A valine on a short loop between two strands marked the binding site on this target, an HMA domain-containing protein from an unclassified Spiroplasma. The binder was a nanobody, numbered here sequentially along its chain. All structures and binding effects were predicted, and none was measured.

Target: MTLVKIHVPELICSSCSMAIEKRLKKIPNIEFQIGIVTRTVKITYDETLVTKEVIFQQIKKAGYDFDEIATEQL

Starting nanobody: QVQLVESGGGSVQAGGSLRLSCAASGRTISDLDMAWFRQAPGKERENVAVITDIRDKTYYAESVKGRFTISRDNAKNTVYLQMNSLKPEDTAVYYCAAFVFPKSRYPYKGGEEYWGQGTQVTVSS

Backbone model:
């Protein structure tokens, strides 16, 4: 299992978090949590089932740029 | 439960410096994402700086880049905002904030936000 954490500079409101949430919910077998106060998203996934690139593409499709804070194997 | 207490605010001439402190209790700050916000009269509250729990990555508002530095001292359980080259436009109430991600994966968002009571910074011309 892998944890990835990203910073999303434009994640400033609940509608922004809803857009990201909507995209991430389409990906099976991931867990995610959104922190608006710090504009961060934490995603836990099984790297044998889904790739980090697929996850990142969904966030880009929601219209948001981001910076990768860390990726750690659990 | 996290309690946050800001200190270090005050009045300063333009071009001066101040250092704000945010002392935390209830949890170790090394496990938290921490941020500074500010709110000027007649304006919406804005994020000024973020420091992440992982890798101590920092992020700044464009208006303060190169002038402000967020940092933390885990031994003192305290987050700092060093403010240099202060401008009258930096006059605001500054708030320390912390975010704790939810323990449960349901709901997908949520968690706990903690805010200090704020400290006034006034920069005169």
């Amino acid at each position: 299992m892998t944890l990835v954490k990203i910073h999303v500079p434009e994640l400033i409101c609940s509608s922004c978090s809803m857009a990201i949430e909507k995209r991430l919910k389409k990906i099976p077998n991931i867990e995610f949590q959104i922190g608006i106060v710090t504009r961060t998203v934490k995603i836990t996934y099984d790297e044998t089932l889904v790739t980090k690139e697929v996850i990142f593409q969904q966030i880009k499709k929601a219209g948001y740029d981001f910076d990768e804070i860390a990726t750690e194997q659990l | 439960q996290v309690q946050l207490v800001e200190s270090g605010g005050g009045s300063v001439q333009a071009g001066g410096s101040l250092r704000l402190s945010c002392a935390a209790s209830g949890r170790t700050i090394s496990d938290l994402d921490m941020a500074w916000f500010r709110q000027a009269p007649g304006k919406e509250r804005e994020n000024v700086a973020v420091i992440t729990d992982i890798r101590d990555k920092t992020y700044y508002a464009e208006s303060v880049k190169g002038r402000f530095t967020i940092s933390r001292d885990n031994a003192k359980n305290t987050v700092y905002l060093q403010m240099n080259s202060l401008k009258p436009e930096d006059t605001a109430v500054y708030y320390c904030a912390a975010f704790v991600f939810p323990k449960s994966r349901y709901p997908y968002k949520g968690g706990e936000e903690y805010w200090g009571q704020g400290t006034q910074v006034t920069v005169s011309s």

The nanobody's CDR3 and framework met that valine, target Val37, while CDR2 lay against target Asp67 to Ala70. Each variant was made from the best design so far, called the reference.

## Variant 1

F99E replaced a CDR3 phenylalanine that rested against target Gly35 and Val37. Predicted affinity increased, and this became the reference. Glu99 kept both contacts and hydrogen-bonded to the backbone of target Ile36, Val37 and Thr38, and to the Thr38 side chain. The loop's amides and hydroxyl probably suited a carboxylate, which could accept bonds that a phenyl ring could not.

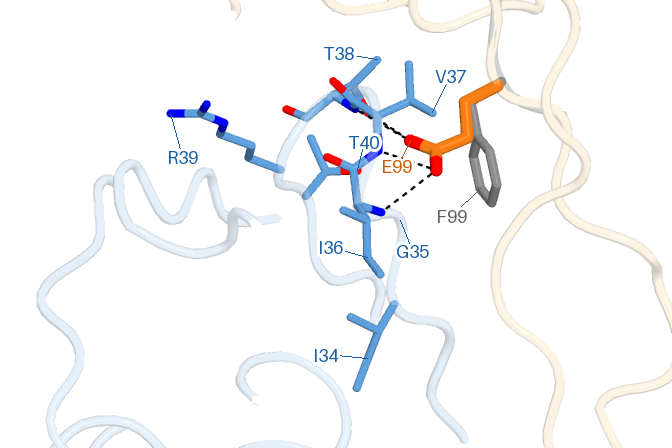
F99E beside target Gly35 to Thr38, with the old side chain gray, the new one orange and target residues blue. The close-ups each come from a single predicted structure, whose polar contacts are dashed; the text goes by what most predictions agree on, which may be fewer bonds.

## Variant 2

Y108F removed the hydroxyl from a CDR3 tyrosine touching target Glu21. The mutation was predicted to be harmless but was not kept. Phe108 had no lasting target contact, suggesting that the Glu21 contact had contributed little.

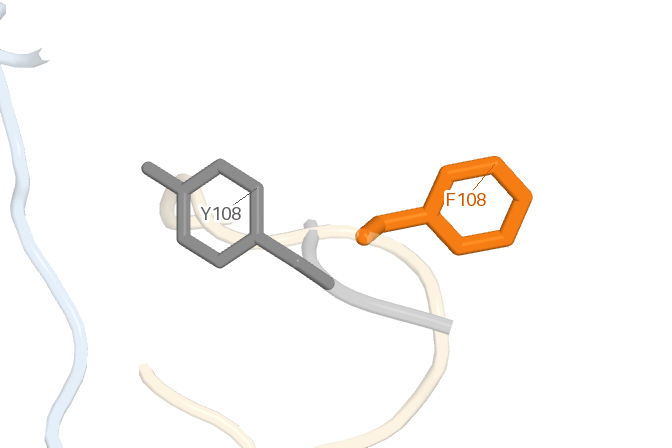
Y108F, with the old binder laid onto the new pose and no target residue close enough to draw.

## Variant 3

R55G and R105G removed two arginines: Arg55 in CDR2 lay against target Ala70, while Arg105 in CDR3 had no steady partner. The variant scored below the reference. Gly55 lost the contact, and Gly105 only grazed target Glu31 to Gln33. Lost packing or looser loops may have been responsible.

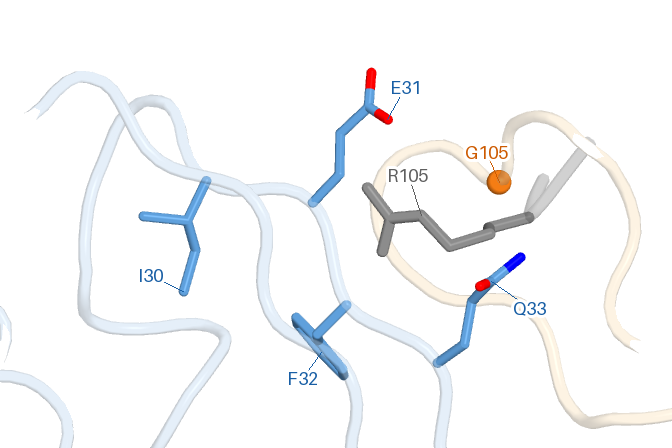
R105G near target Ile30 to Gln33.

## Variant 4

E99D shortened the acid bound to the target's Val37 loop. P102S changed a proline whose backbone bonded to target Gln33, and R105S replaced the unpartnered arginine. Predicted affinity was essentially unchanged, and the reference stayed. Asp99 lost the bond to target Ile36 but packed against Thr38, and Ser102 preserved the backbone bond. Either acid apparently fitted the loop.

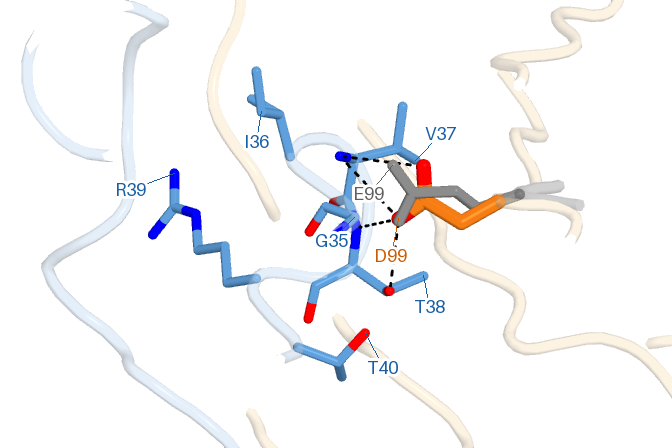
E99D beside target Gly35 to Thr38.

## Variant 5

D33E lengthened a CDR1 aspartate that formed a salt bridge with target Lys5 and touched Thr38, while E99R reversed the charge at the Val37 loop. The pair was predicted to be very harmful, and no reliable pose emerged. Arginine could not accept the loop's hydrogen bonds, a plausible cause, although D33E may have contributed.

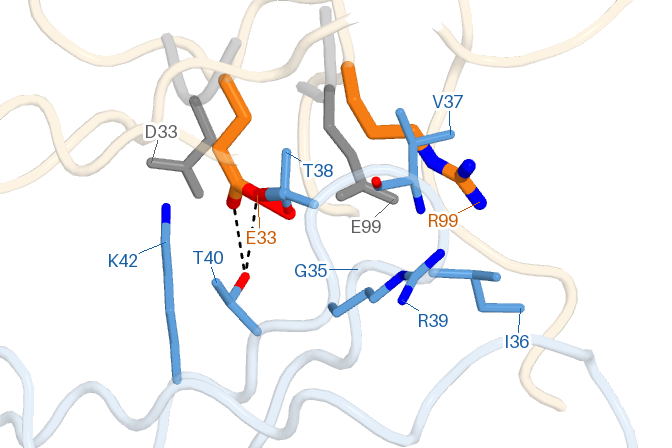
E99R and D33E near target Val37, Thr38 and Thr40.

## Variant 6

R105D put an acid in place of the arginine that lacked a steady contact. Predicted affinity decreased sharply, and the binder could not be placed with confidence. Lost contacts did not explain this. Repulsion from target Glu31, which Arg105 had paired with in the starting design, was one possibility.

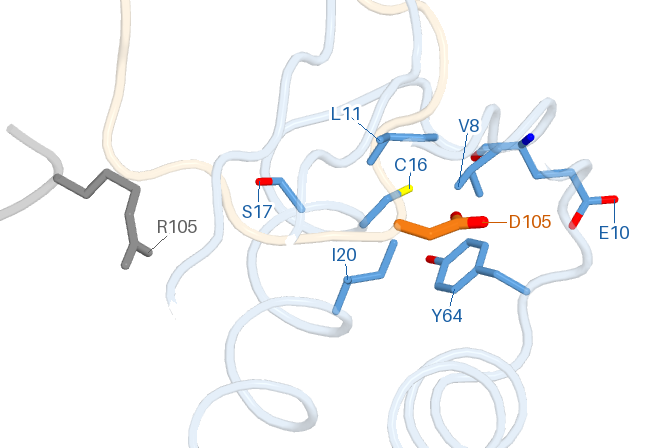
R105D, with the variant laid onto the earlier design's pose, near target Glu10, Leu11 and Ser17.

## Variant 7

D53E lengthened a CDR2 aspartate paired with target Lys5. Y59K replaced a tyrosine that packed against target His7, Asp67 and Ile69 and hydrogen-bonded to Asp67, and Y108I replaced the tyrosine at Glu21. The variant scored far below the reference, with no dependable pose. Losing the broad Tyr59 contact may have mattered, but the mutations were not separated.

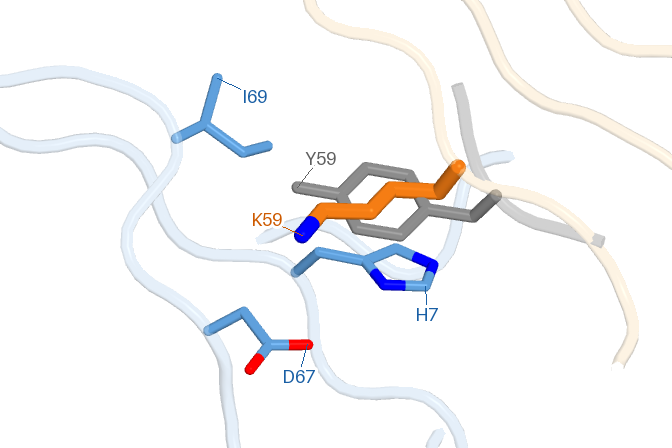
Y59K beside target His7, Asp67 and Ile69.

## Variant 8

F101Y added a hydroxyl to the CDR3 ring lying across target Gln33, Ile34, Gly35 and Lys42. This variant was predicted to bind more weakly. Tyr101 lost the Ile34 contact and gained no hydrogen bond, suggesting that this strand surface favored a wholly nonpolar ring.

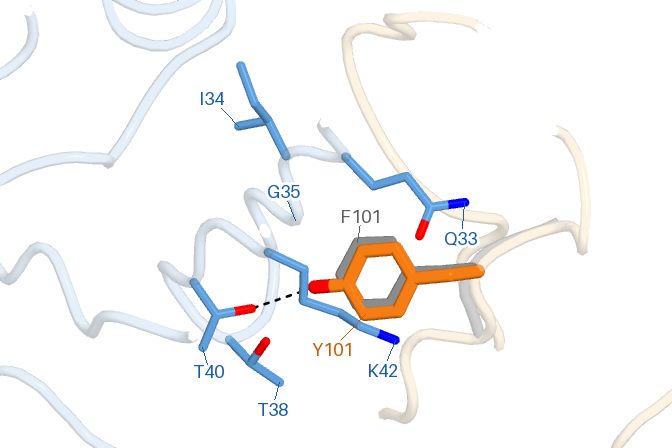
F101Y among target Gln33, Ile34, Gly35 and Lys42.

## Variant 9

V100F, P107H and G110L changed CDR3, where Val100 and Pro107 had no steady contacts and Gly110 only brushed target Ile34. The variant scored above the reference and replaced it. His107 formed a backbone-to-backbone hydrogen bond with target Phe32, Leu110 packed against Ile34, and Phe100 made no steady contact. Replacing proline supplied a backbone NH, which may have helped CDR3 pair with the target strand, while leucine added nonpolar contact. Neither effect was isolated.

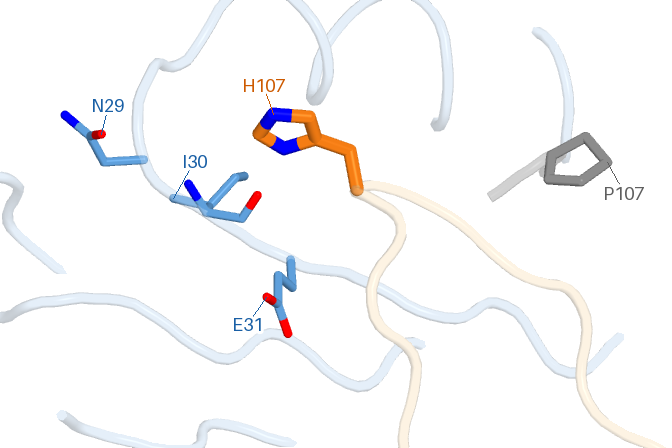
P107H near target Asn29, Ile30 and Glu31, with the old binder laid onto the new pose.

## Variant 10

D33V removed an acid paired with target Lys5, and F101R replaced the ring covering target Gln33 to Gly35, Thr40 and Lys42. Predicted affinity decreased steeply, leaving no credible pose. The salt bridge was no longer possible, and a positive charge near Lys42 may have added to the cost.

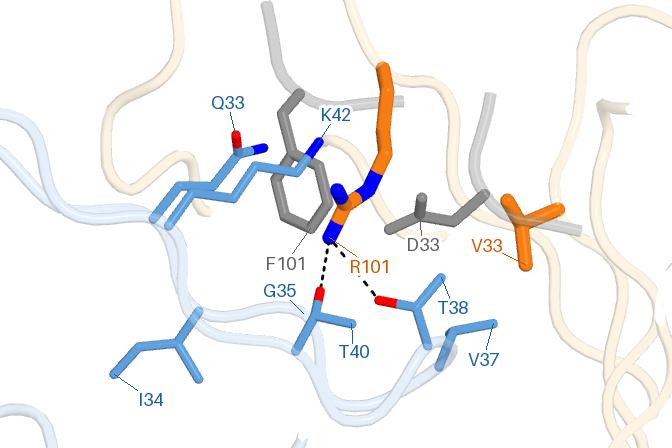
F101R and D33V near target Gln33, Gly35, Thr38 and Lys42.

## Variant 11

T52V made a CDR2 residue touching target Ile69 nonpolar, while F101Q exchanged the ring on the target strands for an amide. The variant was predicted to bind far more weakly. Val52 touched target Thr38 and Ile69, but Gln101 hardly reached the ring's former partners. Binder Asp53 and Lys57 also lost their salt bridges to target Lys5 and Asp67. Poorer packing at 101 was a likely contributor.

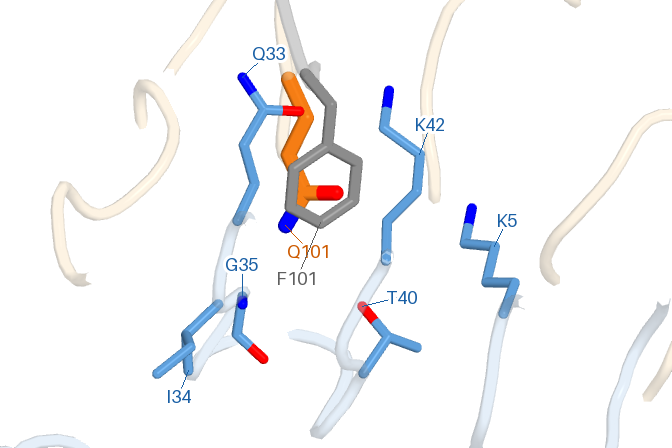
F101Q near target Gln33 to Gly35, Thr40 and Lys42.

## Variant 12

E99D again shortened the acid at the Val37 loop, this time with Y106V, which replaced a tyrosine skimming target Glu31. Together they were predicted to be helpful, and the variant became the reference. Asp99 bonded to target Val37 and Thr38, while Val106 remained marginal. Binder Asp33 gained a hydrogen bond to target Thr40, and His107 one to the Lys25 backbone. Neighboring residues may have settled better, though E99D had brought no gain in the combination of variant 4.

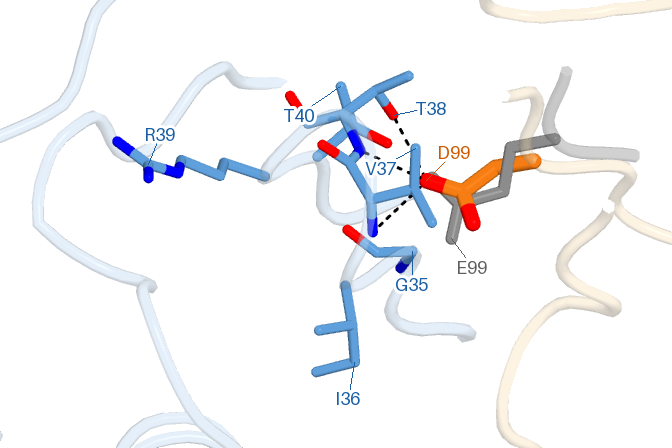
E99D beside target Val37, Thr38 and Thr40.

## Variant 13

R55G removed the arginine on target Ala70, D99E lengthened the acid bound to Val37 and Thr38, and K109G replaced a lysine whose backbone paired with target Phe32. The variant scored below the reference. Glu99 regained the bond to target Ile36 and Gly109 added one to Ile34, but Gly55 scarcely met the target. Binder Asp33 lost its bond to Thr40, and His107 its bonds to Lys25 and Ile30, which may have outweighed the gains.

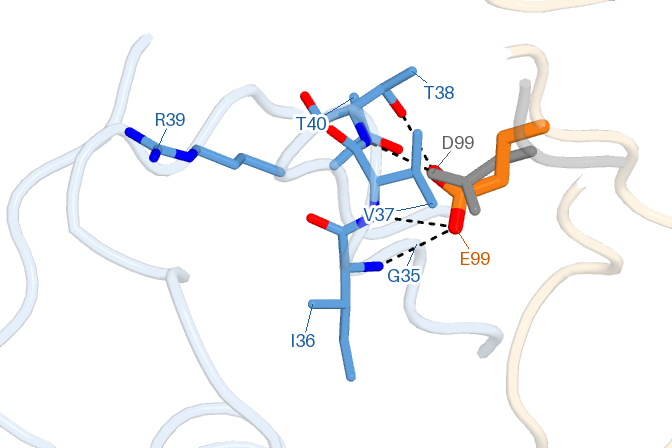
D99E beside target Ile36, Val37 and Thr38.

## Variant 14

K109G recurred at the Phe32 pairing, alongside L110Y, at a leucine touching target Ile34 and Ile36, and E113A, at a glutamate touching Val37. The variant scored level with the reference and was set aside. Gly109 bonded to both Phe32 and Ile34, and Tyr110 to target Ser17 and Glu21. However, Ala113 made little contact and binder His107 left target Lys25, so gains and losses perhaps cancelled.

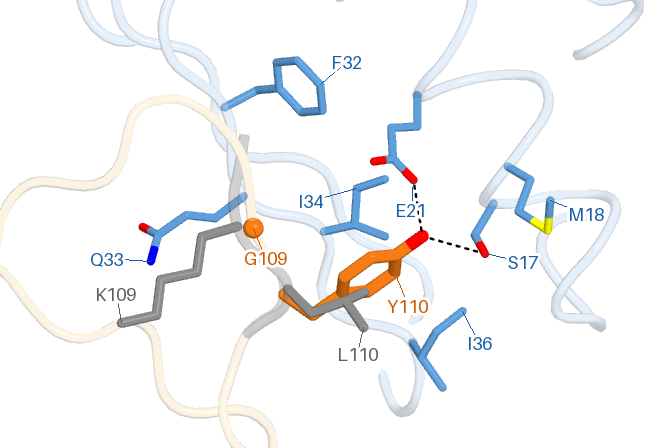
L110Y and K109G near target Ser17, Glu21, Phe32 and Ile34.

## Variant 15

D33T removed the acid engaging target Lys5 and Thr40, and Y59E replaced the tyrosine on His7, Asp67 and Ile69. Y108W enlarged a ring now touching target Glu21, Lys25, Phe32 and Ile34. The combination was predicted to be severely harmful, and its pose was uncertain. A lost salt bridge, repulsion from Asp67 or crowding could each have contributed.

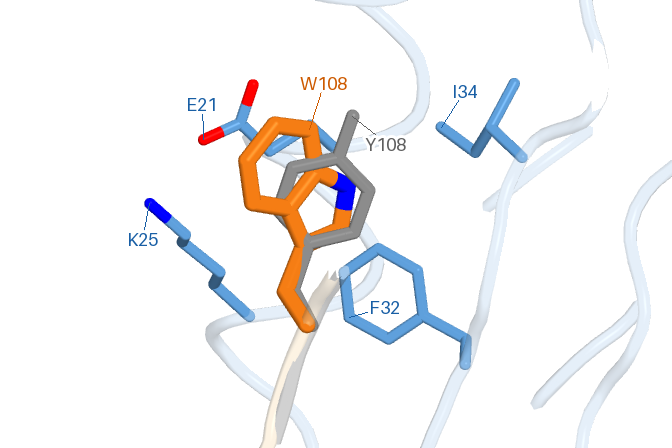
Y108W near target Glu21, Lys25, Phe32 and Ile34.

## Variant 16

R105Y replaced an arginine just reaching target Glu31, and G111D replaced a glycine whose backbone paired with target Ile34. Predicted affinity decreased greatly. Tyr105 stayed peripheral, Asp111 pressed against Ile34 and Gly35 without the backbone bond, and binder His107 lost contacts with Lys25 and Ile30. A side chain at 111 may have pushed CDR3 off the strand, although R105Y was not tested alone.

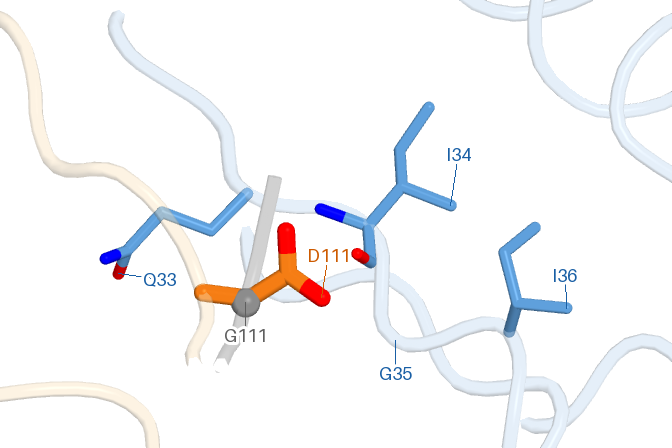
G111D beside target Gln33 to Ile36.

## Design preferences

Variant 12 was the best overall. Carrying F99D, V100F, Y106V, P107H and G110L, it was predicted to bind far more tightly than the starting nanobody, with a confidently modelled interface.

Final nanobody: QVQLVESGGGSVQAGGSLRLSCAASGRTISDLDMAWFRQAPGKERENVAVITDIRDKTYYAESVKGRFTISRDNAKNTVYLQMNSLKPEDTAVYYCAADFFPKSRVHYKLGEEYWGQGTQVTVSS

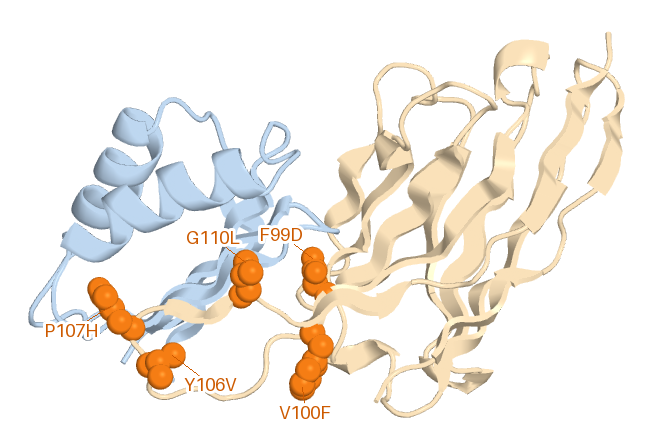
The final complex, with the target pale blue, the binder pale orange and side chains that differ from the start as orange spheres.

The predictions most clearly favored an acid at binder position 99, accepting hydrogen bonds from the target's Val37 loop, and phenylalanine at 101, covering target Gln33 to Gly35. They also favored a CDR3 whose backbone paired with target Phe32 and Ile34, with histidine at 107, a bulky residue at 110 and glycine at 111.

Binder Asp33 and Asp53 at target Lys5, Arg55 at Ala70 and Tyr59 at His7, Asp67 and Ile69 also appeared worth keeping, though they were changed only in combinations. The predictions disfavored polar or charged replacements at 101, aspartate at 105 and, less certainly, arginine at 99 or aspartate at 111.